Minibinder variants against an ESX-1 secretion-associated protein

The target was the ESX-1 secretion-associated protein from Nocardia camponoti: MAVGDSAVSQMWGAVNSGQLEINPESAREVASAYFRFAQQCDGWLNNARELTQISGFGGIESAKQLQHGFATKASDLIDVLLQLKSATLSMAQAHLTAADILGEEDSLNAAAIKAVGQ

The starting binder was: EDPPLPGESPEEQKARRERKMKAFLVRPFKEFKKEVMDKLDEKGLNDIIGDPVSEALDGLYEVVKR

Predicted structure:
Amino acid sequence: MAVGDSAVSQMWGAVNSGQLEINPESAREVASAYFRFAQQCDGWLNNARELTQISGFGGIESAKQLQHGFATKASDLIDVLLQLKSATLSMAQAHLTAADILGEEDSLNAAAIKAVGQ
Amino acid sequence: EDPPLPGESPEEQKARRERKMKAFLVRPFKEFKKEVMDKLDEKGLNDIIGDPVSEALDGLYEVVKR
Repeated sequence: MAVGDSAVSQMWGAVNSGQLEINPESAREVASAYFRFAQQCDGWLNNARELTQISGFGGIESAKQLQHGFATKASDLIDVLLQLKSATLSMAQAHLTAADILGEEDSLNAAAIKAVGQ
Repeated sequence: EDPPLPGESPEEQKARRERKMKAFLVRPFKEFKKEVMDKLDEKGLNDIIGDPVSEALDGLYEVVKR
């Protein structure tokens, strides 16, 4: 149902069927890139949440017309970003599982979370 | 390990396996990106976050295709 659902299902299908053979080095690189993308989603989520706060008091001049649009779209943006982050993390985990290095996901994800530093 | 094909060198075997692995990883990523960009367009969010998201996905693609 969520964004990325088809891609995630396709990846896990290959993993579960044993059709996928991934070099562990490549799996770490790809999973790390997905984790970094999930971290960017968190940054975008923070921005989107601030827009919901600002939409009542945002920019005075040219931004007033845009504030109504942002207020309406901020909720949709947050929802999409949460779904995107979830799908991204699932893609990362599938890659690590396919390479039989599932125990490294916490380490790689923790590094991405710490880079957010908030 | 994958056995070599008749007459295949170790270098040729490695290159063949890498091509198979990369093709297999690129297809799910392309589907992922398409779904992401389609959802942003569907929700009318492309003008707000489309460029940053597309740029970040292109960076991710560079890692996937390596």

Every structure and outcome below reflects a computed prediction of the interface rather than a laboratory measurement.

Step 1. E35->R + K39->L left predicted binding about unchanged. In the binder's first helix, E35 had hydrogen-bonded to the backbone of target S6 and A7, whereas arginine rested against target V3. Leucine kept the lysine's contacts with target V3 and V80 and added Q83. Gains elsewhere, including a hydrogen bond from binder E31 to target Q10, may have offset the losses. The starting design remained the parent, the best design so far.

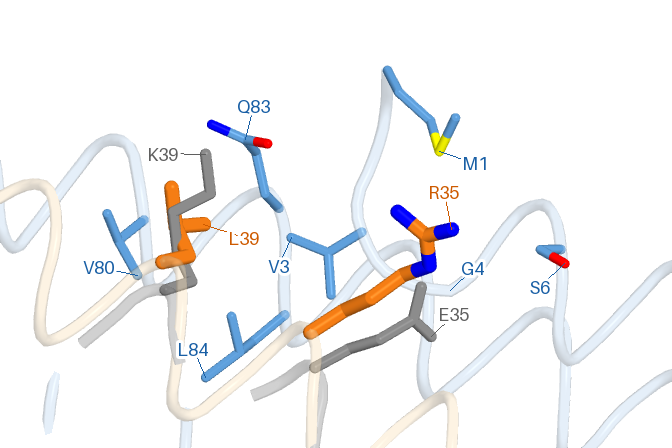
E35->R + K39->L near target V3, G4, S6 and V80, with old side chains gray, new ones orange and target residues blue. Here and below, any dashes link polar atoms that lie close in one sampled model; the text counts only contacts that most of the models share.

Step 2. L60->V + V64->A was predicted to weaken binding and was dropped. In the second helix, binder L60 had lain against target A33, Y34 and F37, while V64 only grazed target V30. The variant could not be placed reliably, so a loss of hydrophobic packing by the shorter side chains is only an inference.

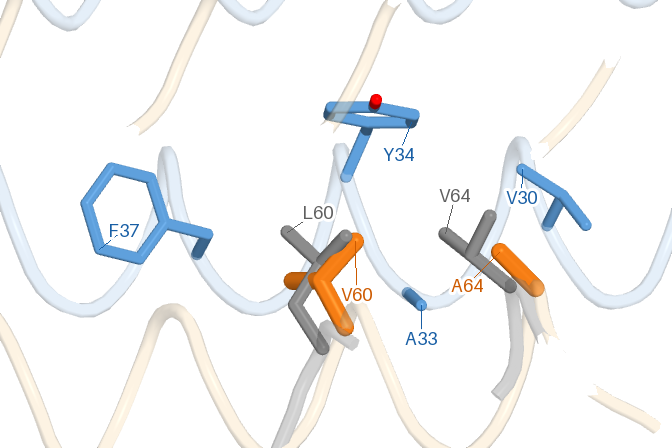
L60->V + V64->A beside target V30, A33, Y34 and F37.

Step 3. L25->Q + K39->F had a large positive predicted effect, and the variant became the parent. Binder L25 had packed against target I22, whereas glutamine lightly touched target M11, L20, I22, V30 and H95. Phenylalanine retained the contacts with target V3 and V80, and binder F24 reached target Q19. These modest shifts did not explain so large a gain, and neither replacement could be credited alone.

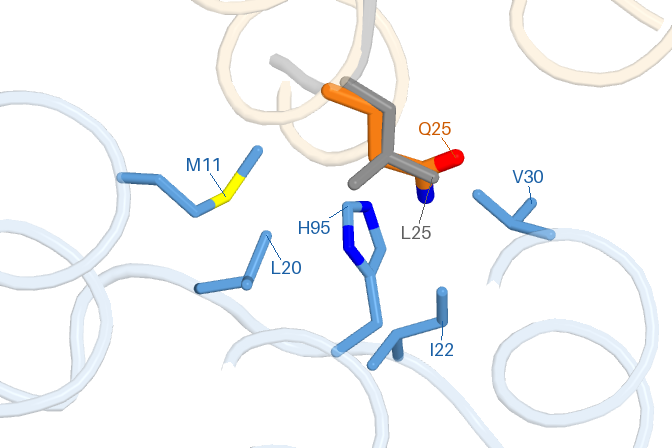
L25->Q among target M11, L20, I22, V30 and H95.

Step 4. With E35->R + L57->A, the design was predicted to bind far worse, and the parent was kept. No dependable model of the complex emerged. In the parent, binder E35 hydrogen-bonded to the target backbone at S6 and A7, and L57 contacted target F37. Because E35->R had been tolerated in step 1, shortening L57 was the likelier cause, although the backgrounds differed.

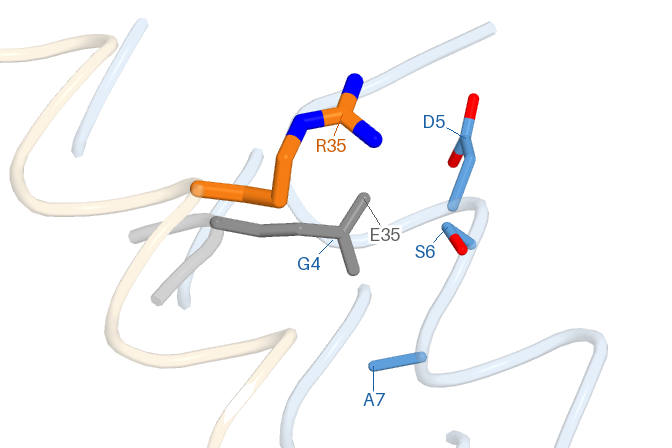
E35->R beside target G4, D5, S6 and A7.

Step 5. P28->I was predicted to strengthen binding and was carried forward. The proline, within the first helix, had contacted target Q10 and M11; isoleucine met A7 and Q10. Hydrogen bonds formed from binder Q25 to target H95 and from binder R27 and E31 to target Q10, while E31 left target S6. Restoring the backbone amide hydrogen that proline lacks may have regularized the helix while keeping the position hydrophobic.

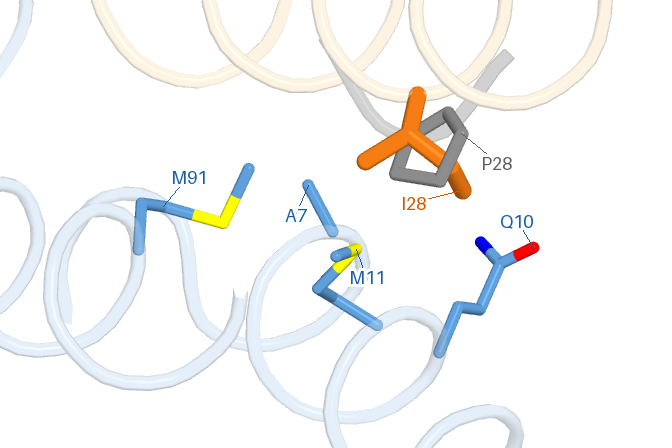
P28->I with target A7, Q10, M11 and M91.

Step 6. L45->F + L60->F was expected to hurt binding greatly and was not retained. Binder F45 added target K73 and D76 to the leucine's partners, L77 and V80, while binder F60 kept target A33 and Y34 but lost F37. Binder Q25 and I28 also lost contacts, suggesting that the bulkier second helix shifted the seating of the first.

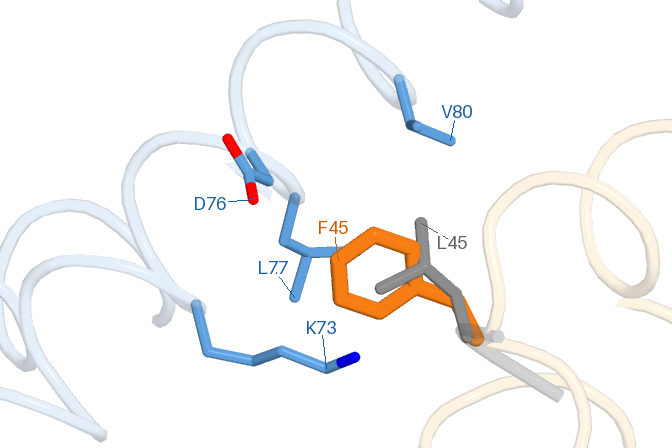
L45->F beside target K73, D76, L77 and V80.

Step 7. For K22->Y + R27->M, the predicted effect was strongly negative, so the parent stood. Binder K22 and R27 had hydrogen-bonded to target S26 and Q10, respectively. Tyrosine found no lasting partner, and methionine only brushed Q10. Long, charged side chains may have suited these polar sites better, but the two effects were not separated.

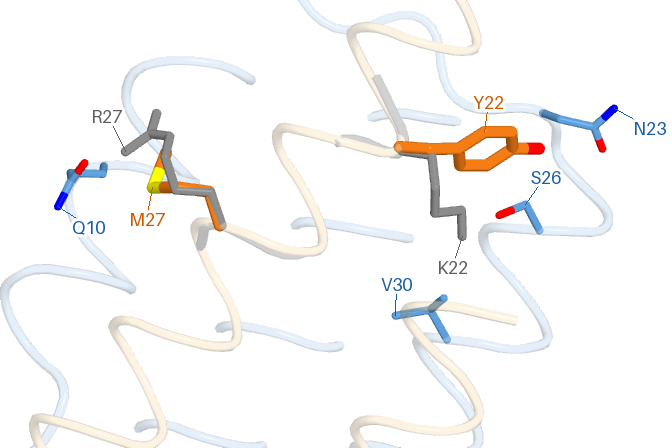
K22->Y + R27->M near target Q10, N23, S26 and V30.

Step 8. F29->Y made no appreciable difference to predicted binding and was not adopted. The ring's contact with target Y34 became marginal, while binder F24 and F32 gained contacts with target M11 and T88, respectively. The added hydroxyl appeared to be tolerated without offering any benefit.

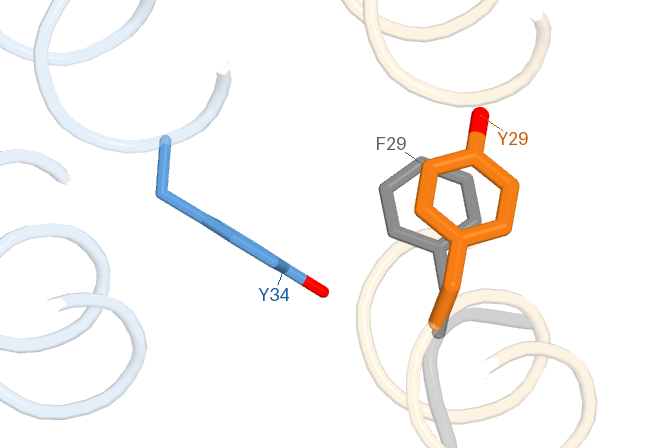
F29->Y next to target Y34.

Step 9. G44->W + I49->F was predicted to weaken binding and was set aside. In the loop between the binder's helices, G44 had made a backbone hydrogen bond to target K73, a residue the tryptophan merely skimmed. Binder F49 met target W44, L77 and L81 as isoleucine had, but binder P52 lost target W44. Either the loop needed glycine's flexibility or the larger side chain at 49 crowded the patch, or perhaps both.

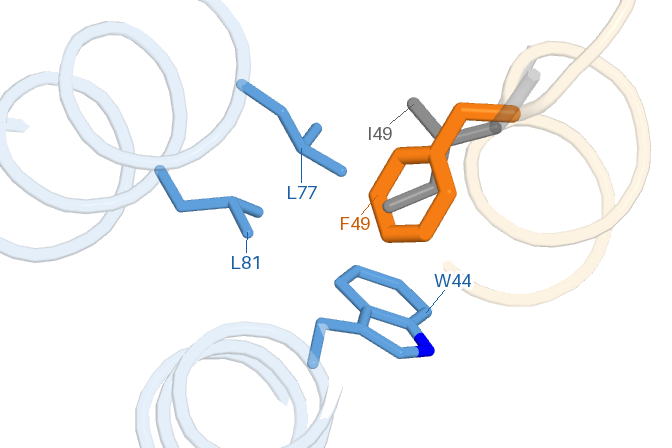
I49->F with target W44, L77 and L81.

Step 10. K22->F had a negative predicted effect and was discarded. The hydrogen bond to target S26 disappeared, and phenylalanine made no consistent contact in its place. This single replacement suggested that an aromatic ring suited the position less well than a flexible, charged lysine, in keeping with step 7.

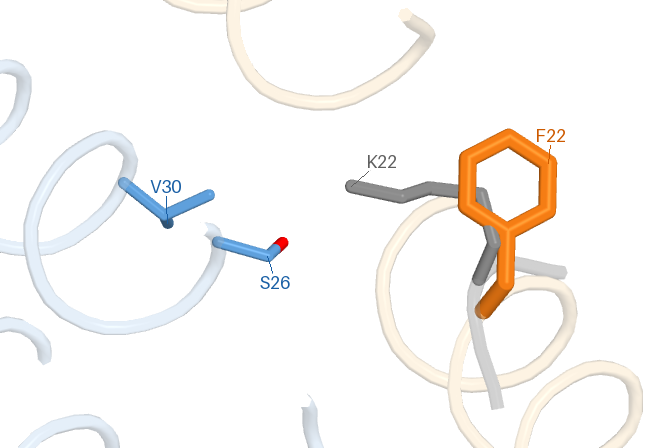
K22->F near target S26 and V30.

Step 11. The K22->Y + L57->I variant was predicted to bind far worse, leaving the parent in place. Tyrosine again failed to engage the target. Isoleucine still contacted target F37, but binder F32 lost target A87 and M91. The aromatic residue at 22 probably contributed, and isoleucine's branching near the helix backbone may have added to the cost.

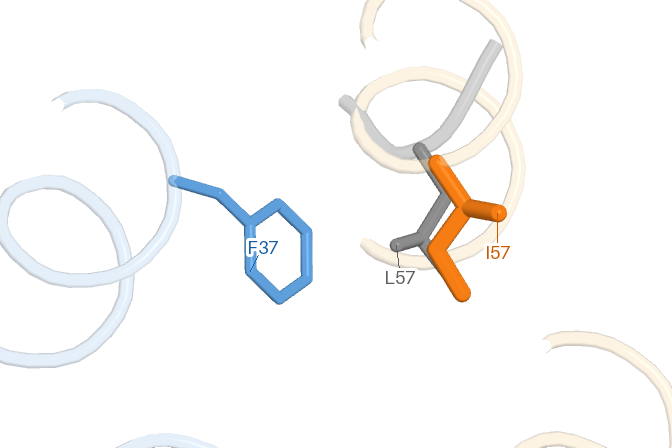
L57->I next to target F37.

Step 12. M21->A + F39->K was expected to help binding, and both replacements were carried forward. Binder M21 had contacted target L20 and E21, whereas alanine sat against L20 and I22. The restored K39 touched target V3 and V80, as phenylalanine had. Binder R17, E18 and F24 gained packing against target E21, N23 and M11, respectively, although binder R27 lost its bond to target Q10. The smaller residue may have let the first helix settle closer, but its effect was not isolated.

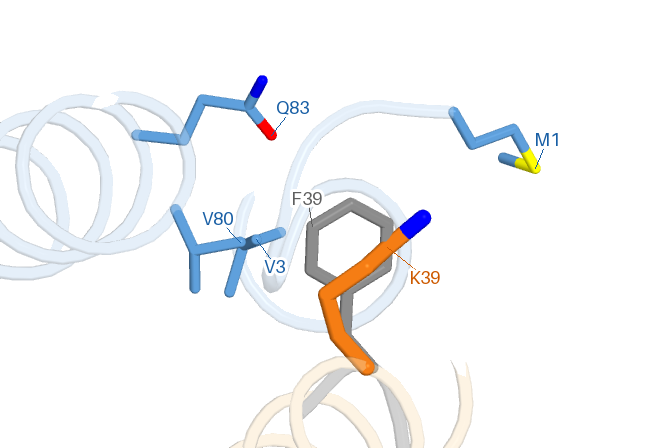
F39->K beside target M1, V3, V80 and Q83.

Step 13. Q25->L was neutral for predicted binding, so glutamine stayed. Leucine gave up the hydrogen bond to target H95 but packed against target M11, I22 and H95. Hydrophobic contact apparently served as well as the polar bond here. With both replacements of step 3 now reversed in separate variants without penalty, that earlier gain remained unexplained.

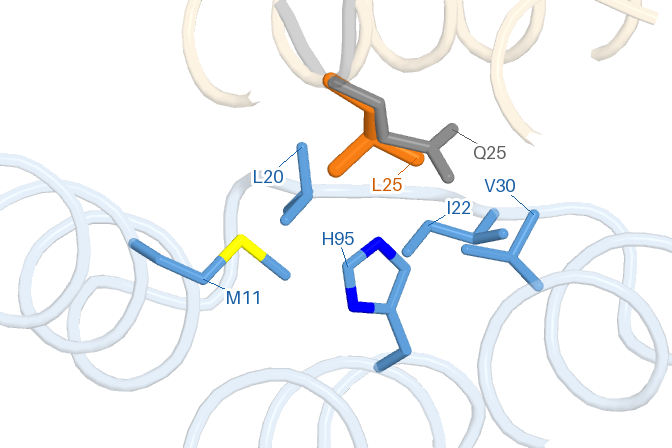
Q25->L among target M11, L20, I22, V30 and H95.

Step 14. R27->Q + F32->P was predicted to weaken binding severely and was rejected. Binder R27 had only a faint contact with target Q10 to lose. Binder F32, however, had spanned target G4, A7, L84, A87 and M91, of which proline kept only A7. Removing this ring and putting a helix-disrupting residue in its place probably accounted for most of the loss.

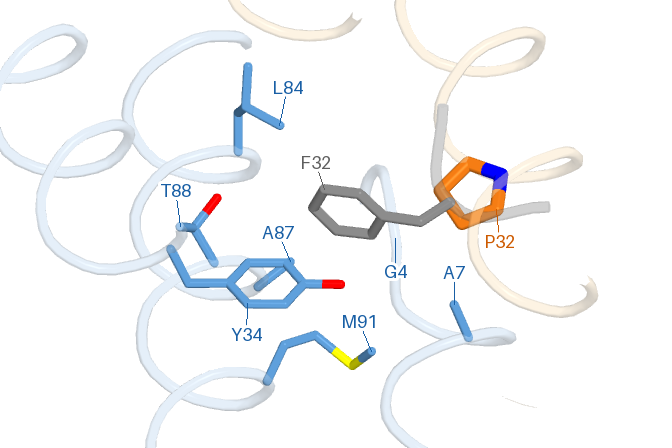
F32->P with target G4, A7, L84, A87 and M91.

Step 15. After E1->N + L45->I, predicted binding was essentially the same, and the parent was retained. The binder's first residue hardly reached target Q19 in either form. Isoleucine preserved the contacts with target L77 and V80 and added D76, suggesting that this site accepted either aliphatic shape.

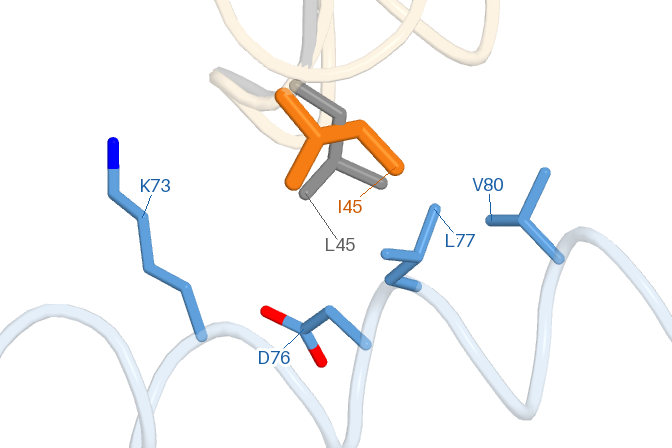
L45->I beside target K73, D76, L77 and V80.

Step 16. Q25->R was expected neither to help nor to hurt, and was not kept. Arginine lay against target L20, I22 and H95 without the hydrogen bond to H95, its long stem presumably supplying the packing. Binder K22 also lost its bond to target S26, so that bond alone probably did not explain the earlier penalties at position 22.

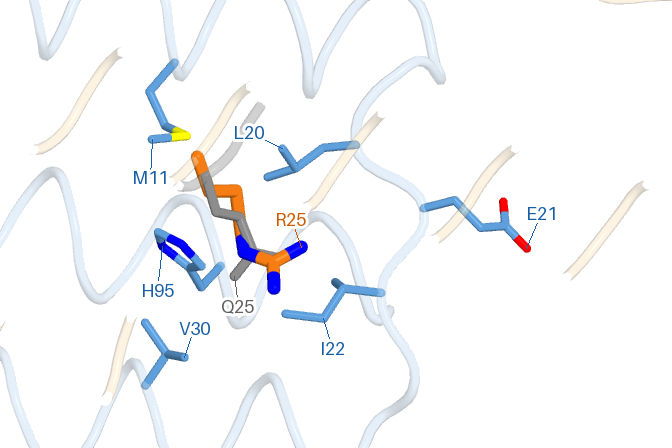
Q25->R among target L20, E21, I22 and H95.

Step 17. E18->Q + E35->N had no clear predicted effect, and the parent was unchanged. Binder Q18 kept the contact with target N23 and added E21. Binder E35 had hydrogen-bonded to target S6 and the backbone of G4, D5 and A7, whereas the shorter asparagine bonded only to G4. The full network therefore appeared dispensable.

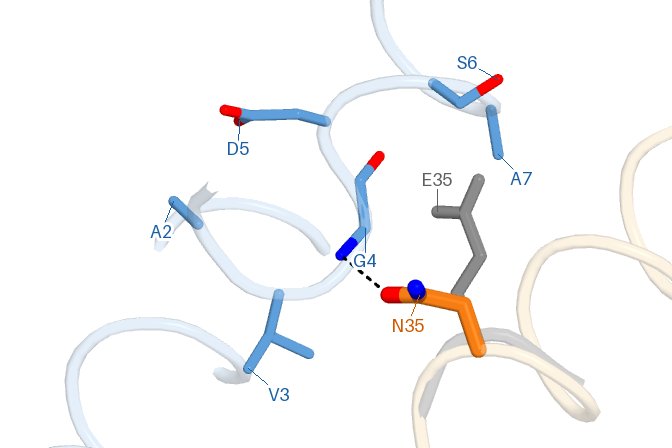
E35->N near target G4, D5, S6 and A7.

The best design was that of step 12, which differed from the start by M21->A + L25->Q + P28->I and was predicted to bind far better, through a confidently modelled interface.

Its sequence was: EDPPLPGESPEEQKARRERKAKAFQVRIFKEFKKEVMDKLDEKGLNDIIGDPVSEALDGLYEVVKR

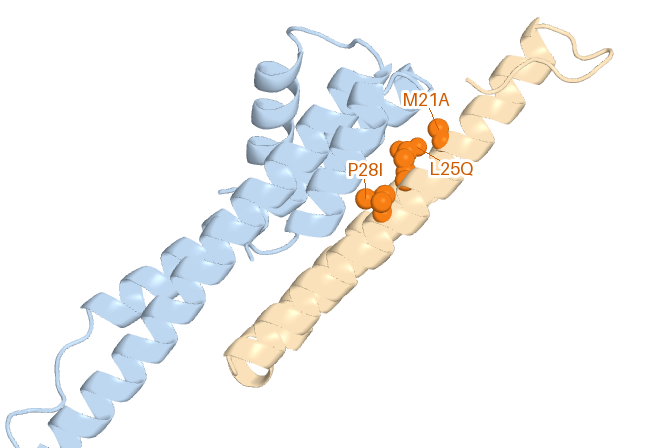
The final complex, with the target pale blue, the binder pale orange and the side chains that differ from the start as orange spheres.

Overall, the predictions favored two helices presenting a closely fitted hydrophobic face. On the first, this meant a large ring at binder position 32 against target A7, L84, A87 and M91, supported by binder F24 and V36, and isoleucine rather than proline at 28. A small residue at 21 accompanied a gain, though only as part of a pair. On the second helix, medium aliphatic side chains were favored at binder 45 and 49, along target W44, L77, V80 and L81, and leucines at binder 57 and 60, around target F37.

Among the binder's polar positions, the predictions preferred lysine to aromatic residues at 22, while 25 accepted glutamine, leucine or arginine and 35 did not require an acid. They argued against proline at 32, tryptophan in place of the loop glycine at 44, and enlarging or trimming the second helix's contact residues, although each of these cautions rested on paired replacements.